# Mutating a nanobody against an actinomycete hydrolase

The target is an alpha/beta hydrolase family protein from Actinomycetes.

Target sequence: MEPGTVIITVPGLRGHVEEHWQTRLAAATPNVRPVPPLGRRNPSLDERVVDLHQAIESADGPVVIVAHSGGVITTIHWAARHAESVPGRIRGALLATPPDLAAELPAEYPTLATLAGLGWLPIPLKPLPFPSIVALSSNDTLGDPVRVRAMAAAWGSRIEEIGPVGHLNPASGYGDWPQAEPLITELCTMEVPR

Starting nanobody, numbered sequentially along the chain: QVQLQESGGGLVMTGGSLRLSCAVSGRISDEYLVAWFRQAPGKEREFVSGMIIVLNYTYSADSVKDRFTISRDKTKNTVYLQMNSLKPEDTAVYYCAADKLGYNGNAFPRGNFDYWGQGTQVTVSS

In silico complex, binder last:
């Protein structure tokens, strides 16, 4: 990873989970910083966007965002609200396995109506003002591949097909995801858009 | 196999309106996106407006977002660009384009597209 680049990890709705590849990445690498506050479960989109924005503003260099699941949706809302106020700050984003939020989620997650009331819907579809990679699972029950490709097209993201990795979480066998490192490295070498 | 043919270009006064049509031959489904691009002499081709069919989502470049609207008539298999409040800097050849989602890494506004029309000239005079 490039010296001086700050990597900010953005977790899903359950927050940072100890056995998750993002958590392990942050623990193993000094320039990887999880979005504060760590461990707080907060379903409010507004509060998560505030936490992400503060992490970006406090970074001492260019930022690469590494988001998973609901963290992708947090990042998209953040960009719609704030990215133009910090031009050139974001070098790129890895947007791993976004949920499409077109169908109800499993029972351990809030309903779509609850998520809408908490500000998660509608998902912004405006182009991102920075390079991005959507990591697409072929068998993610939370993200239909056609809809995820469509969301990537709306955001201006490149698609990286990562195969049948489920939702890319501990339950699907991804407490480690070493393939994240070459993708993050690629984003770290990109020129910041003007 | 998709074939695209633009029409509706011409000469128009500053402040005027035109509607471009893109006749689509072949099958366009939910797996497609369609877009308008333009190219002025001596400049690179630039994105104007696009539609992602499965999301029923449209997006226009900032320079035209309050003046141009992309739309689709599914029954006529035709894509339109309504251009209002035209300015001399809108003078260009306008191209209709289509591609499948997830093919060639095409994303707005920087996507490459597999299918292009031949273009229609729009000239805005003062």
């Amino acid at each position: 990873m490039e010296p001086g680049t700050v990597i900010i990890t953005v977790p899903g709705l359950r927050g940072h989970v100890e056995e998750h590849w993002q958590t392990r990445l942050a623990a193993a690498t000094p320039n990887v910083r999880p979005v504060p506050p760590l461990g707080r479960r907060n379903p409010s989109l507004d509060e998560r966007v505030v936490d992400l924005h503060q992490a970006i503003e406090s970074a001492d260099g260019p930022v690469v965002i590494v988001a998973h699941s609901g963290g992708v949706i947090t990042t998209i809302h953040w960009a719609a609200r704030h990215a133009e106020s910090v031009p050139g700050r974001i070098r790129g984003a890895l947007l791993a396995t976004p949920p499409d939020l077109a169908a109800e989620l499993p029972a351990e997650y809030p309903t779509l109506a609850t998520l809408a009331g908490l500000g998660w819907l509608p998902i912004p579809l405006k182009p991102l003002p920075f390079p991005s990679i959507v990591a697409l699972s072929s068998n993610d029950t939370l993200g239909d591949p056609v809809r995820v490709r469509a969301m990537a097209a709306a955001w201006g993201s490149r698609i990286e097909e990562i195969g049948p990795v489920g939702h890319l979480n501990p339950a699907s066998g991804y407490g480690d995801w070493p393939q994240a490192e070459p993708l993050i490295t690629e984003l770290c070498t990109m020129e910041v858009p003007r | 196999q998709v074939q695209l043919q633009e029409s509706g270009g011409g000469l128009v006064m500053t402040g005027g309106s035109l509607r471009l049509s893109c006749a689509v031959s072949g099958r366009i489904s939910d797996e497609y996106l369609v877009a308008w691009f333009r190219q002025a002499p001596g400049k690179e081709r630039e994105f104007v407006s696009g539609m992602i069919i499965v999301l029923n989502y449209t997006y226009s470049a900032d320079s035209v977002k309050d003046r141009f609207t992309i739309s689709r008539d599914k029954t006529k298999n035709t894509v339109y660009l309504q251009m209002n409040s035209l300015k001399p800097e809108d003078t260009a050849v306008y191209y209709c384009a289509a591609d499948k989602l997830g093919y060639n890494g095409n994303a707005f506004p920087r996507g490459n597209f597999d299918y292009w029309g031949q273009g229609t000239q729009v000239t805005v005079s003062s």

All structures and outcomes here come from comparing computed models of the complex, and none was measured.

## Trial 1

The binder receives Tyr32Trp + Tyr103Arg + Phe108Arg + Asp114Ala. Of the old residues, only Phe108 in CDR3 holds a steady contact, a backbone-to-backbone hydrogen bond with target Ala153.

The set is predicted to strengthen binding and becomes the working design. Arg108 hydrogen bonds to the backbone of target Ala153 and Ala154 and packs against Ala154. Binder Gly105 gains a backbone bond with target Ile159, while binder Tyr59 and Ala107 let go of target Pro127 and Gly156, respectively. Arginine may suit exposed backbone carbonyls, but its contribution is not isolated.

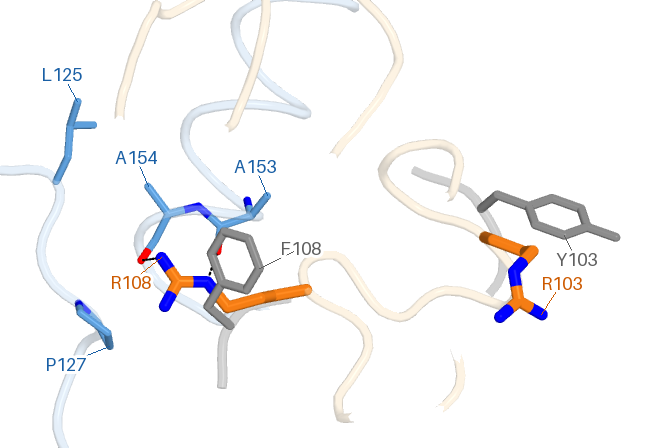
Phe108Arg and Tyr103Arg near target Pro127, Ala153 and Ala154, with old side chains gray, new ones orange and target residues blue. Here and below, any dashes link polar atoms that lie close in one sampled model; some don't hold up in repeat predictions, and the text doesn't count them.

## Trial 2

In Ile52Phe + Leu55Ile + Leu101Trp + Arg108Tyr, the three aliphatic residues being replaced all lean on target Ala150, and Arg108 bonds to the target backbone.

This variant is predicted to bind far more weakly and is dropped. The model cannot place it reliably, so its contacts are unknown. Aromatic rings may be too bulky for the snug fit around the target's helical alanines.

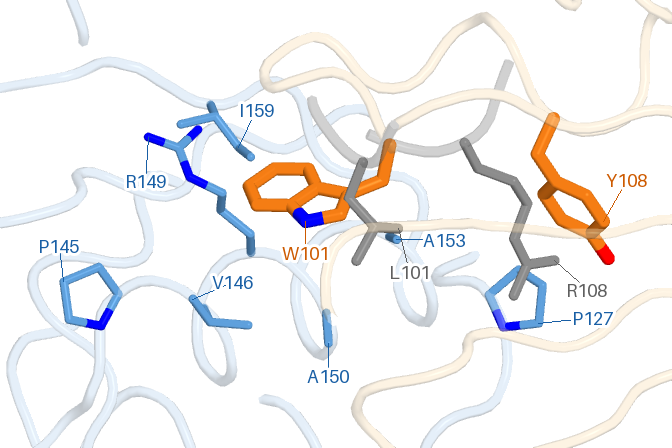
Arg108Tyr and Leu101Trp, overlaid on the earlier pose, near target Pro127, Arg149 and Ala150.

## Trial 3

Asp99Met + Asn106Tyr + Arg110Pro + Phe113Tyr changes CDR3 residues that have no steady target contact in the working design.

The combination is expected to enhance affinity and is kept. Only Tyr106 reaches the target, lying against Gly156, Ser157 and Arg158, where a broad ring plausibly adds packing. Binder Arg103 takes over the Ile159 backbone bond from Gly105, and Ala107 gains one with target Ala153. Meanwhile, binder Ile52 leaves Ala153, and Tyr57 loses its hydrogen bond to target Leu125.

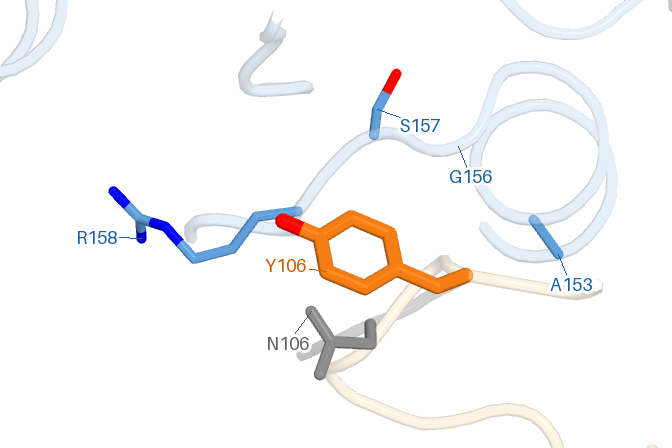
Asn106Tyr beside target Gly156, Ser157 and Arg158, with the old binder overlaid on the new pose.

## Trial 4

Next comes Leu33Trp + Leu55Val + Arg103Ser + Gly105His. Leu55 in CDR2 packs against target Leu125, Ala150 and Met151, Arg103 bonds to Ile159, and Leu33 and Gly105 graze Ala153.

The changes are predicted to weaken binding sharply, and the working design stands. No dependable pose emerges. Valine may fall short of the hydrophobic patch, while tryptophan and histidine may crowd Ala153.

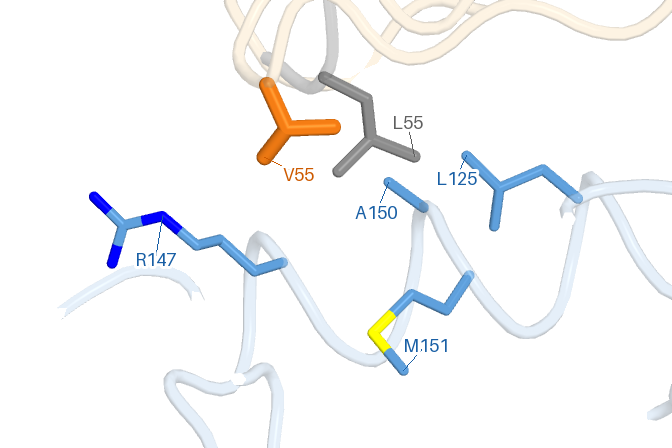
Leu55Val with target Leu125, Ala150 and Met151.

## Trial 5

Leu55Asp + Leu101Val + Gly105Trp + Tyr106His alters Leu55 on its hydrophobic patch, Leu101 on target Arg149 and Ala150, Gly105 near Ala153, and Tyr106 on Gly156 through Arg158.

Much weaker binding is predicted, so nothing carries forward. The binder's position is uncertain, but burying aspartate among nonpolar side chains is usually costly and could contribute.

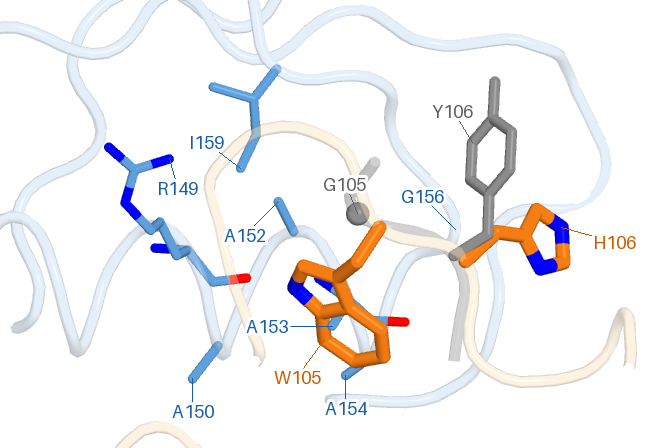
Tyr106His and Gly105Trp, overlaid on the earlier pose, near target Ala153, Gly156 and Ile159.

## Trial 6

The mutations are Glu31Tyr + Val54Tyr + Arg103Asn + Gly105Met. Glu31 and Val54 rest on target Val146, and Val54 also packs against Arg147 and hydrogen bonds to it through the backbone. Arg103 pairs with Ile159, and Gly105 brushes Ala153.

The set is expected to reduce affinity greatly and is discarded. With no trustworthy pose, crowding by the tyrosines around Val146 is only a possibility.

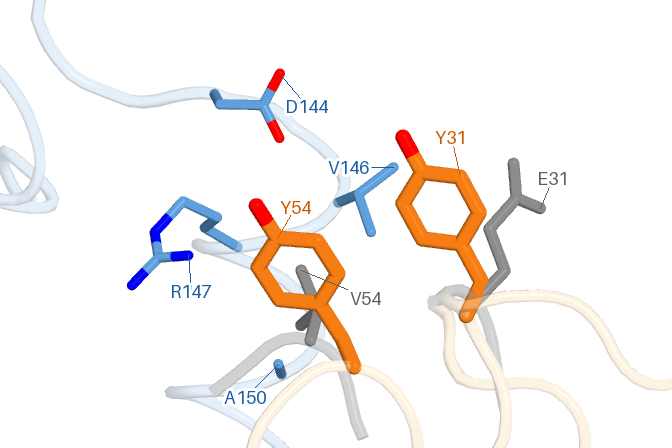
Val54Tyr and Glu31Tyr, overlaid on the earlier pose, near target Val146 and Arg147.

## Trial 7

Gly105Asp + Tyr106Trp changes neighbors in CDR3, one skimming target Ala153 and the other covering Gly156 through Arg158.

The pair is predicted to weaken binding severely and is set aside. The model finds no convincing placement. A charge beside Ala153 or a larger ring at 106 could be responsible.

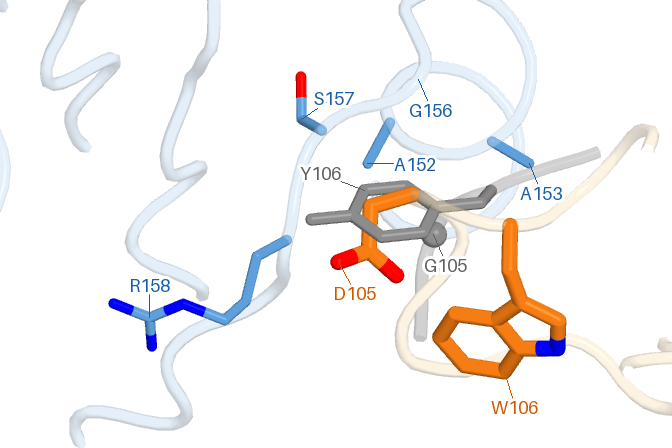
Tyr106Trp and Gly105Asp with target Ala153, Gly156, Ser157 and Arg158.

## Trial 8

In Leu33Gly + Val54Leu + Tyr57Phe + Arg108Asn, the old residues respectively graze target Ala153, sit on Val146 and Arg147, pack against Leu125, and now lean on Pro127.

Predicted binding is far weaker, leaving the working design unchanged. The pose is unresolved, so contacts cannot explain the loss. Even the conservative swaps at 54 and 57 cannot be assumed harmless.

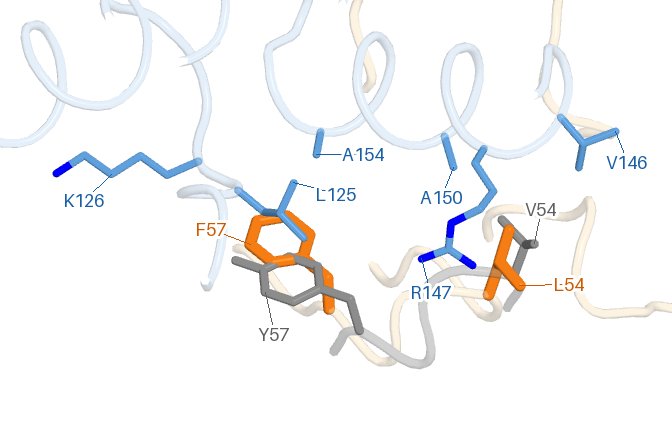
Val54Leu and Tyr57Phe with target Leu125, Val146 and Arg147.

## Trial 9

The binder takes Leu55Gln + Leu101Phe + Gly102Ser + Ala107Arg. The leucines share target Ala150, Gly102 lightly touches Arg149 and Ile159, and Ala107 packs against and bonds to Ala153.

This variant is predicted to bind much more weakly and is not kept. Its placement is unreliable. Glutamine brings polarity to a greasy patch, and arginine may not fit where alanine meets the target helix.

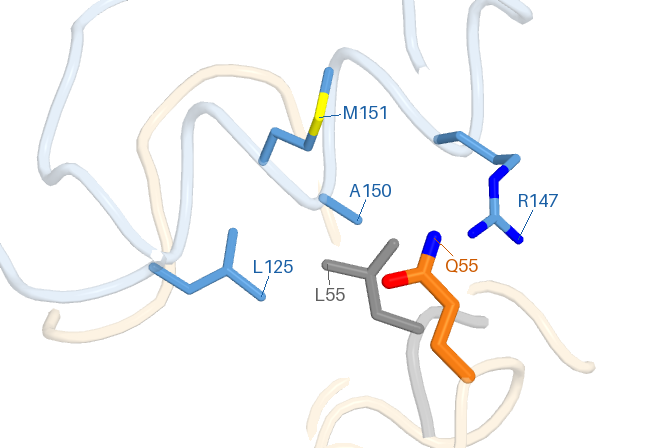
Leu55Gln, overlaid on the earlier pose, near target Leu125, Ala150 and Met151.

## Trial 10

Leu33Ala + Gly111Arg replaces a CDR1 residue that just reaches target Ala153 and a CDR3 residue with no steady contact.

The pair is predicted to strengthen binding, giving a new working design. Neither new residue touches the target steadily, but binder Ile52 regains Ala153 and Tyr106 reaches target Pro127. The effect may be indirect, through the way the loops settle.

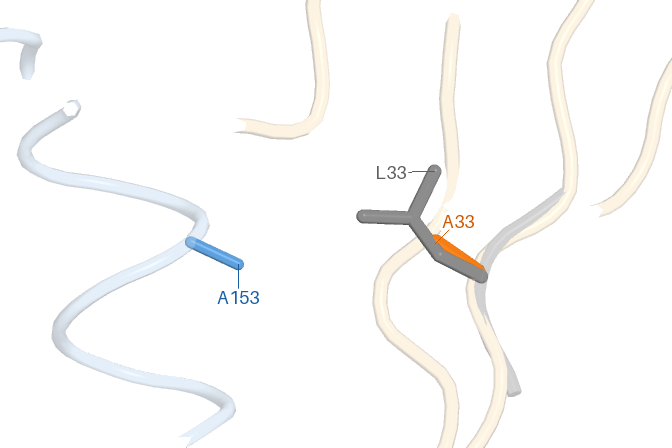
Leu33Ala beside target Ala153.

## Trial 11

Leu55Val + Arg103Tyr revisits the leucine that spans target Leu125, Ala150 and Met151 and the arginine whose backbone pairs with Ile159.

A large drop in affinity is expected, and the variant is dropped. Val55 keeps only Ala150, and Tyr103 has no steady contact. Valine seems too short to span the patch. The lost bond involves backbone atoms, so tyrosine may act by shifting the loop. Either change could account for the drop.

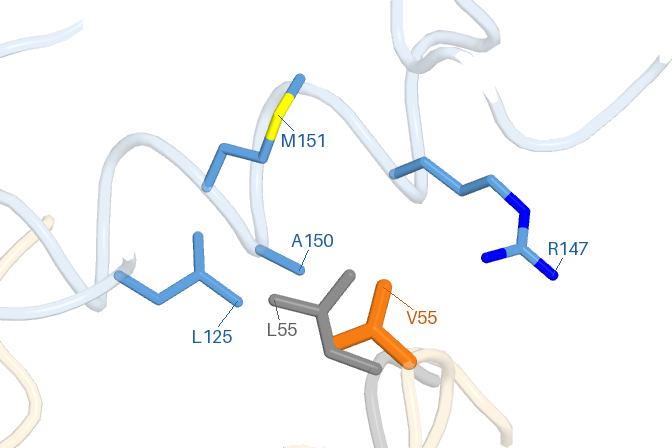
Leu55Val next to target Leu125, Arg147, Ala150 and Met151.

## Trial 12

Leu55Asn + Leu101His + Arg103Lys + Ala107Leu changes both leucines on target Ala150, along with the residues bonded to Ile159 and Ala153.

These mutations are predicted to weaken binding greatly, so the working design stays. No firm pose is found. Polar replacements for the leucines probably suit this nonpolar face poorly.

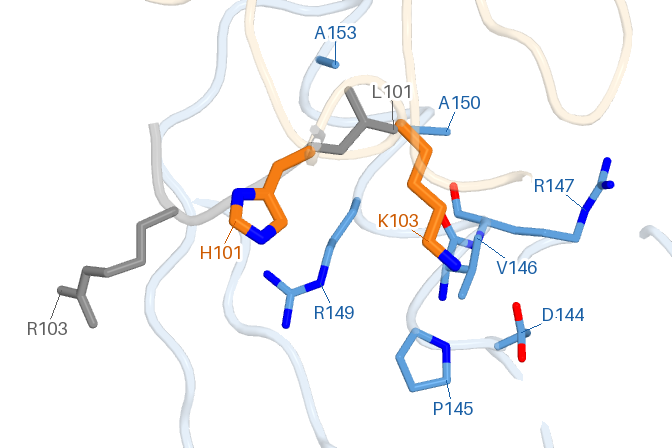
Leu101His and Arg103Lys, overlaid on the earlier pose, near target Arg149, Ala150 and Ala153.

## Trial 13

In Ser29Asn + Val34Met + Asn104Asp + Gly105Ser, only Gly105 starts near enough to brush the target, at Ala153 and Ser157.

The variant is predicted to bind more tightly and becomes the working design. Ser105 still grazes Ala153, and the other new residues make no steady contact. The contacts do not explain the gain, though a small side chain appears tolerable at 105.

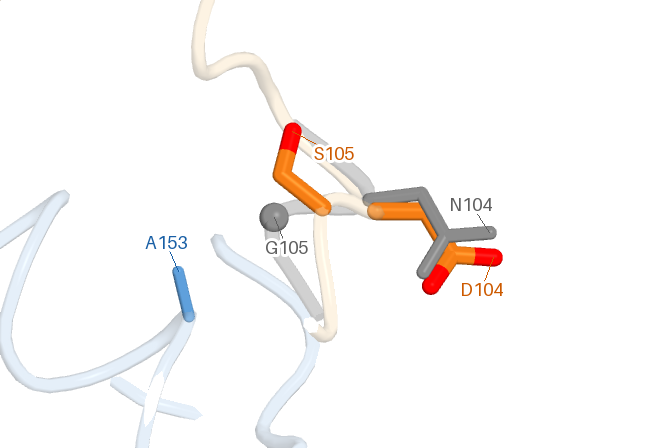
Gly105Ser and Asn104Asp near target Ala153.

## Trial 14

The mutations are Asp30Glu + Leu55Asn + Tyr57Ser + Ser105Asp. Asp30 skims target Val146, Leu55 and Tyr57 both pack against Leu125, and Ser105 lies beside Ala153.

The set is expected to reduce affinity steeply and is discarded. The pose is uncertain, but smaller polar residues at 55 and 57 would likely leave Leu125 uncovered.

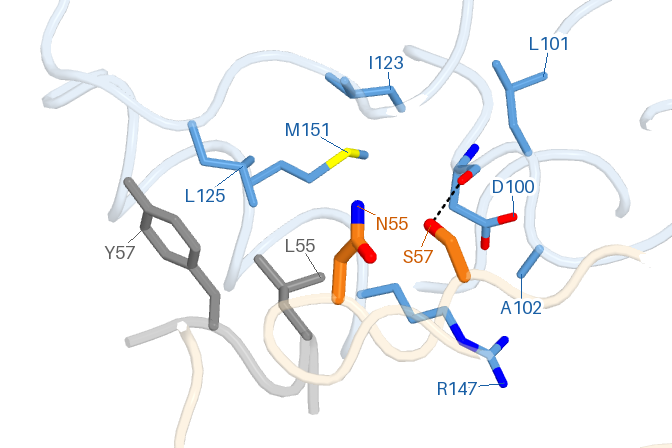
Leu55Asn and Tyr57Ser with target Leu125, Arg147 and Met151.

## Trial 15

Val54Gly + Tyr57Lys + Arg103Ser + Ser105Gly replaces residues that meet, in order, target Val146 and Arg147, Leu125, Ile159 and, faintly, Ala153.

Far weaker binding is predicted, and the working design is retained. The model offers no reliable pose. Glycine at 105 appears in earlier working designs, so suspicion falls more on the other changes, including lost packing at 54 and 57.

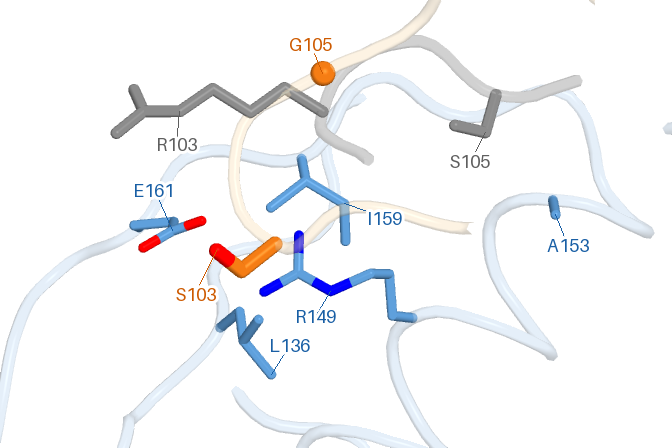
Arg103Ser and Ser105Gly, overlaid on the earlier pose, near target Arg149, Ala153 and Ile159.

## What the predictions favor

The best design combines the mutations of trials 1, 3, 10 and 13. It has a confidently modelled interface and is predicted to bind far more tightly than the starting nanobody.

Final sequence: QVQLQESGGGLVMTGGSLRLSCAVSGRINDEWAMAWFRQAPGKEREFVSGMIIVLNYTYSADSVKDRFTISRDKTKNTVYLQMNSLKPEDTAVYYCAAMKLGRDSYARPPRNYAYWGQGTQVTVSS

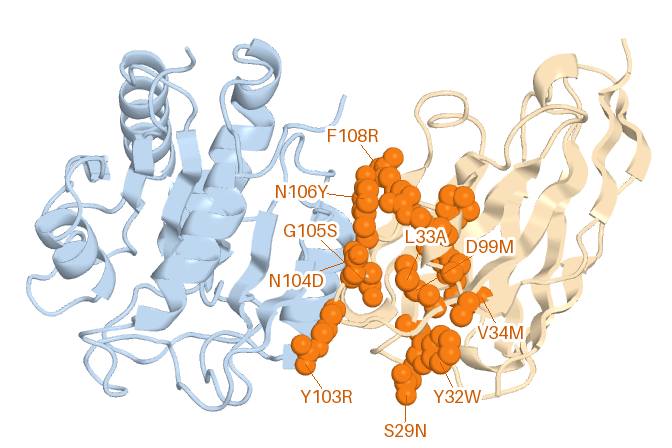
The final complex, with the target pale blue, the binder pale orange and side chains that differ from the start as orange spheres.

The predictions favor close nonpolar packing on the target's helical residues from Val146 to Ala154 and on nearby Leu125. Binder Ile52, Val54, Leu55 and Leu101 supply medium aliphatic side chains, Tyr57 covers Leu125, and Glu31 rests on Val146. Every variant altering 52, 54, 55, 57 or 101 is predicted to bind far more weakly, although none tests a mutation alone.

In CDR3, the models favor backbone bonds from Arg103 to target Ile159 and from a small Ala107 to Ala153. They also favor glycine or serine at 105, tyrosine at 106 against target Pro127 and Gly156, and Arg108 on Pro127. The changes to avoid appear to be shortening Leu55 or making it polar, enlarging the residues around target Ala150 and Ala153, and placing bulk or charge at 105. The predicted gains come with mutations at the rim and away from the target, with the nonpolar core left intact.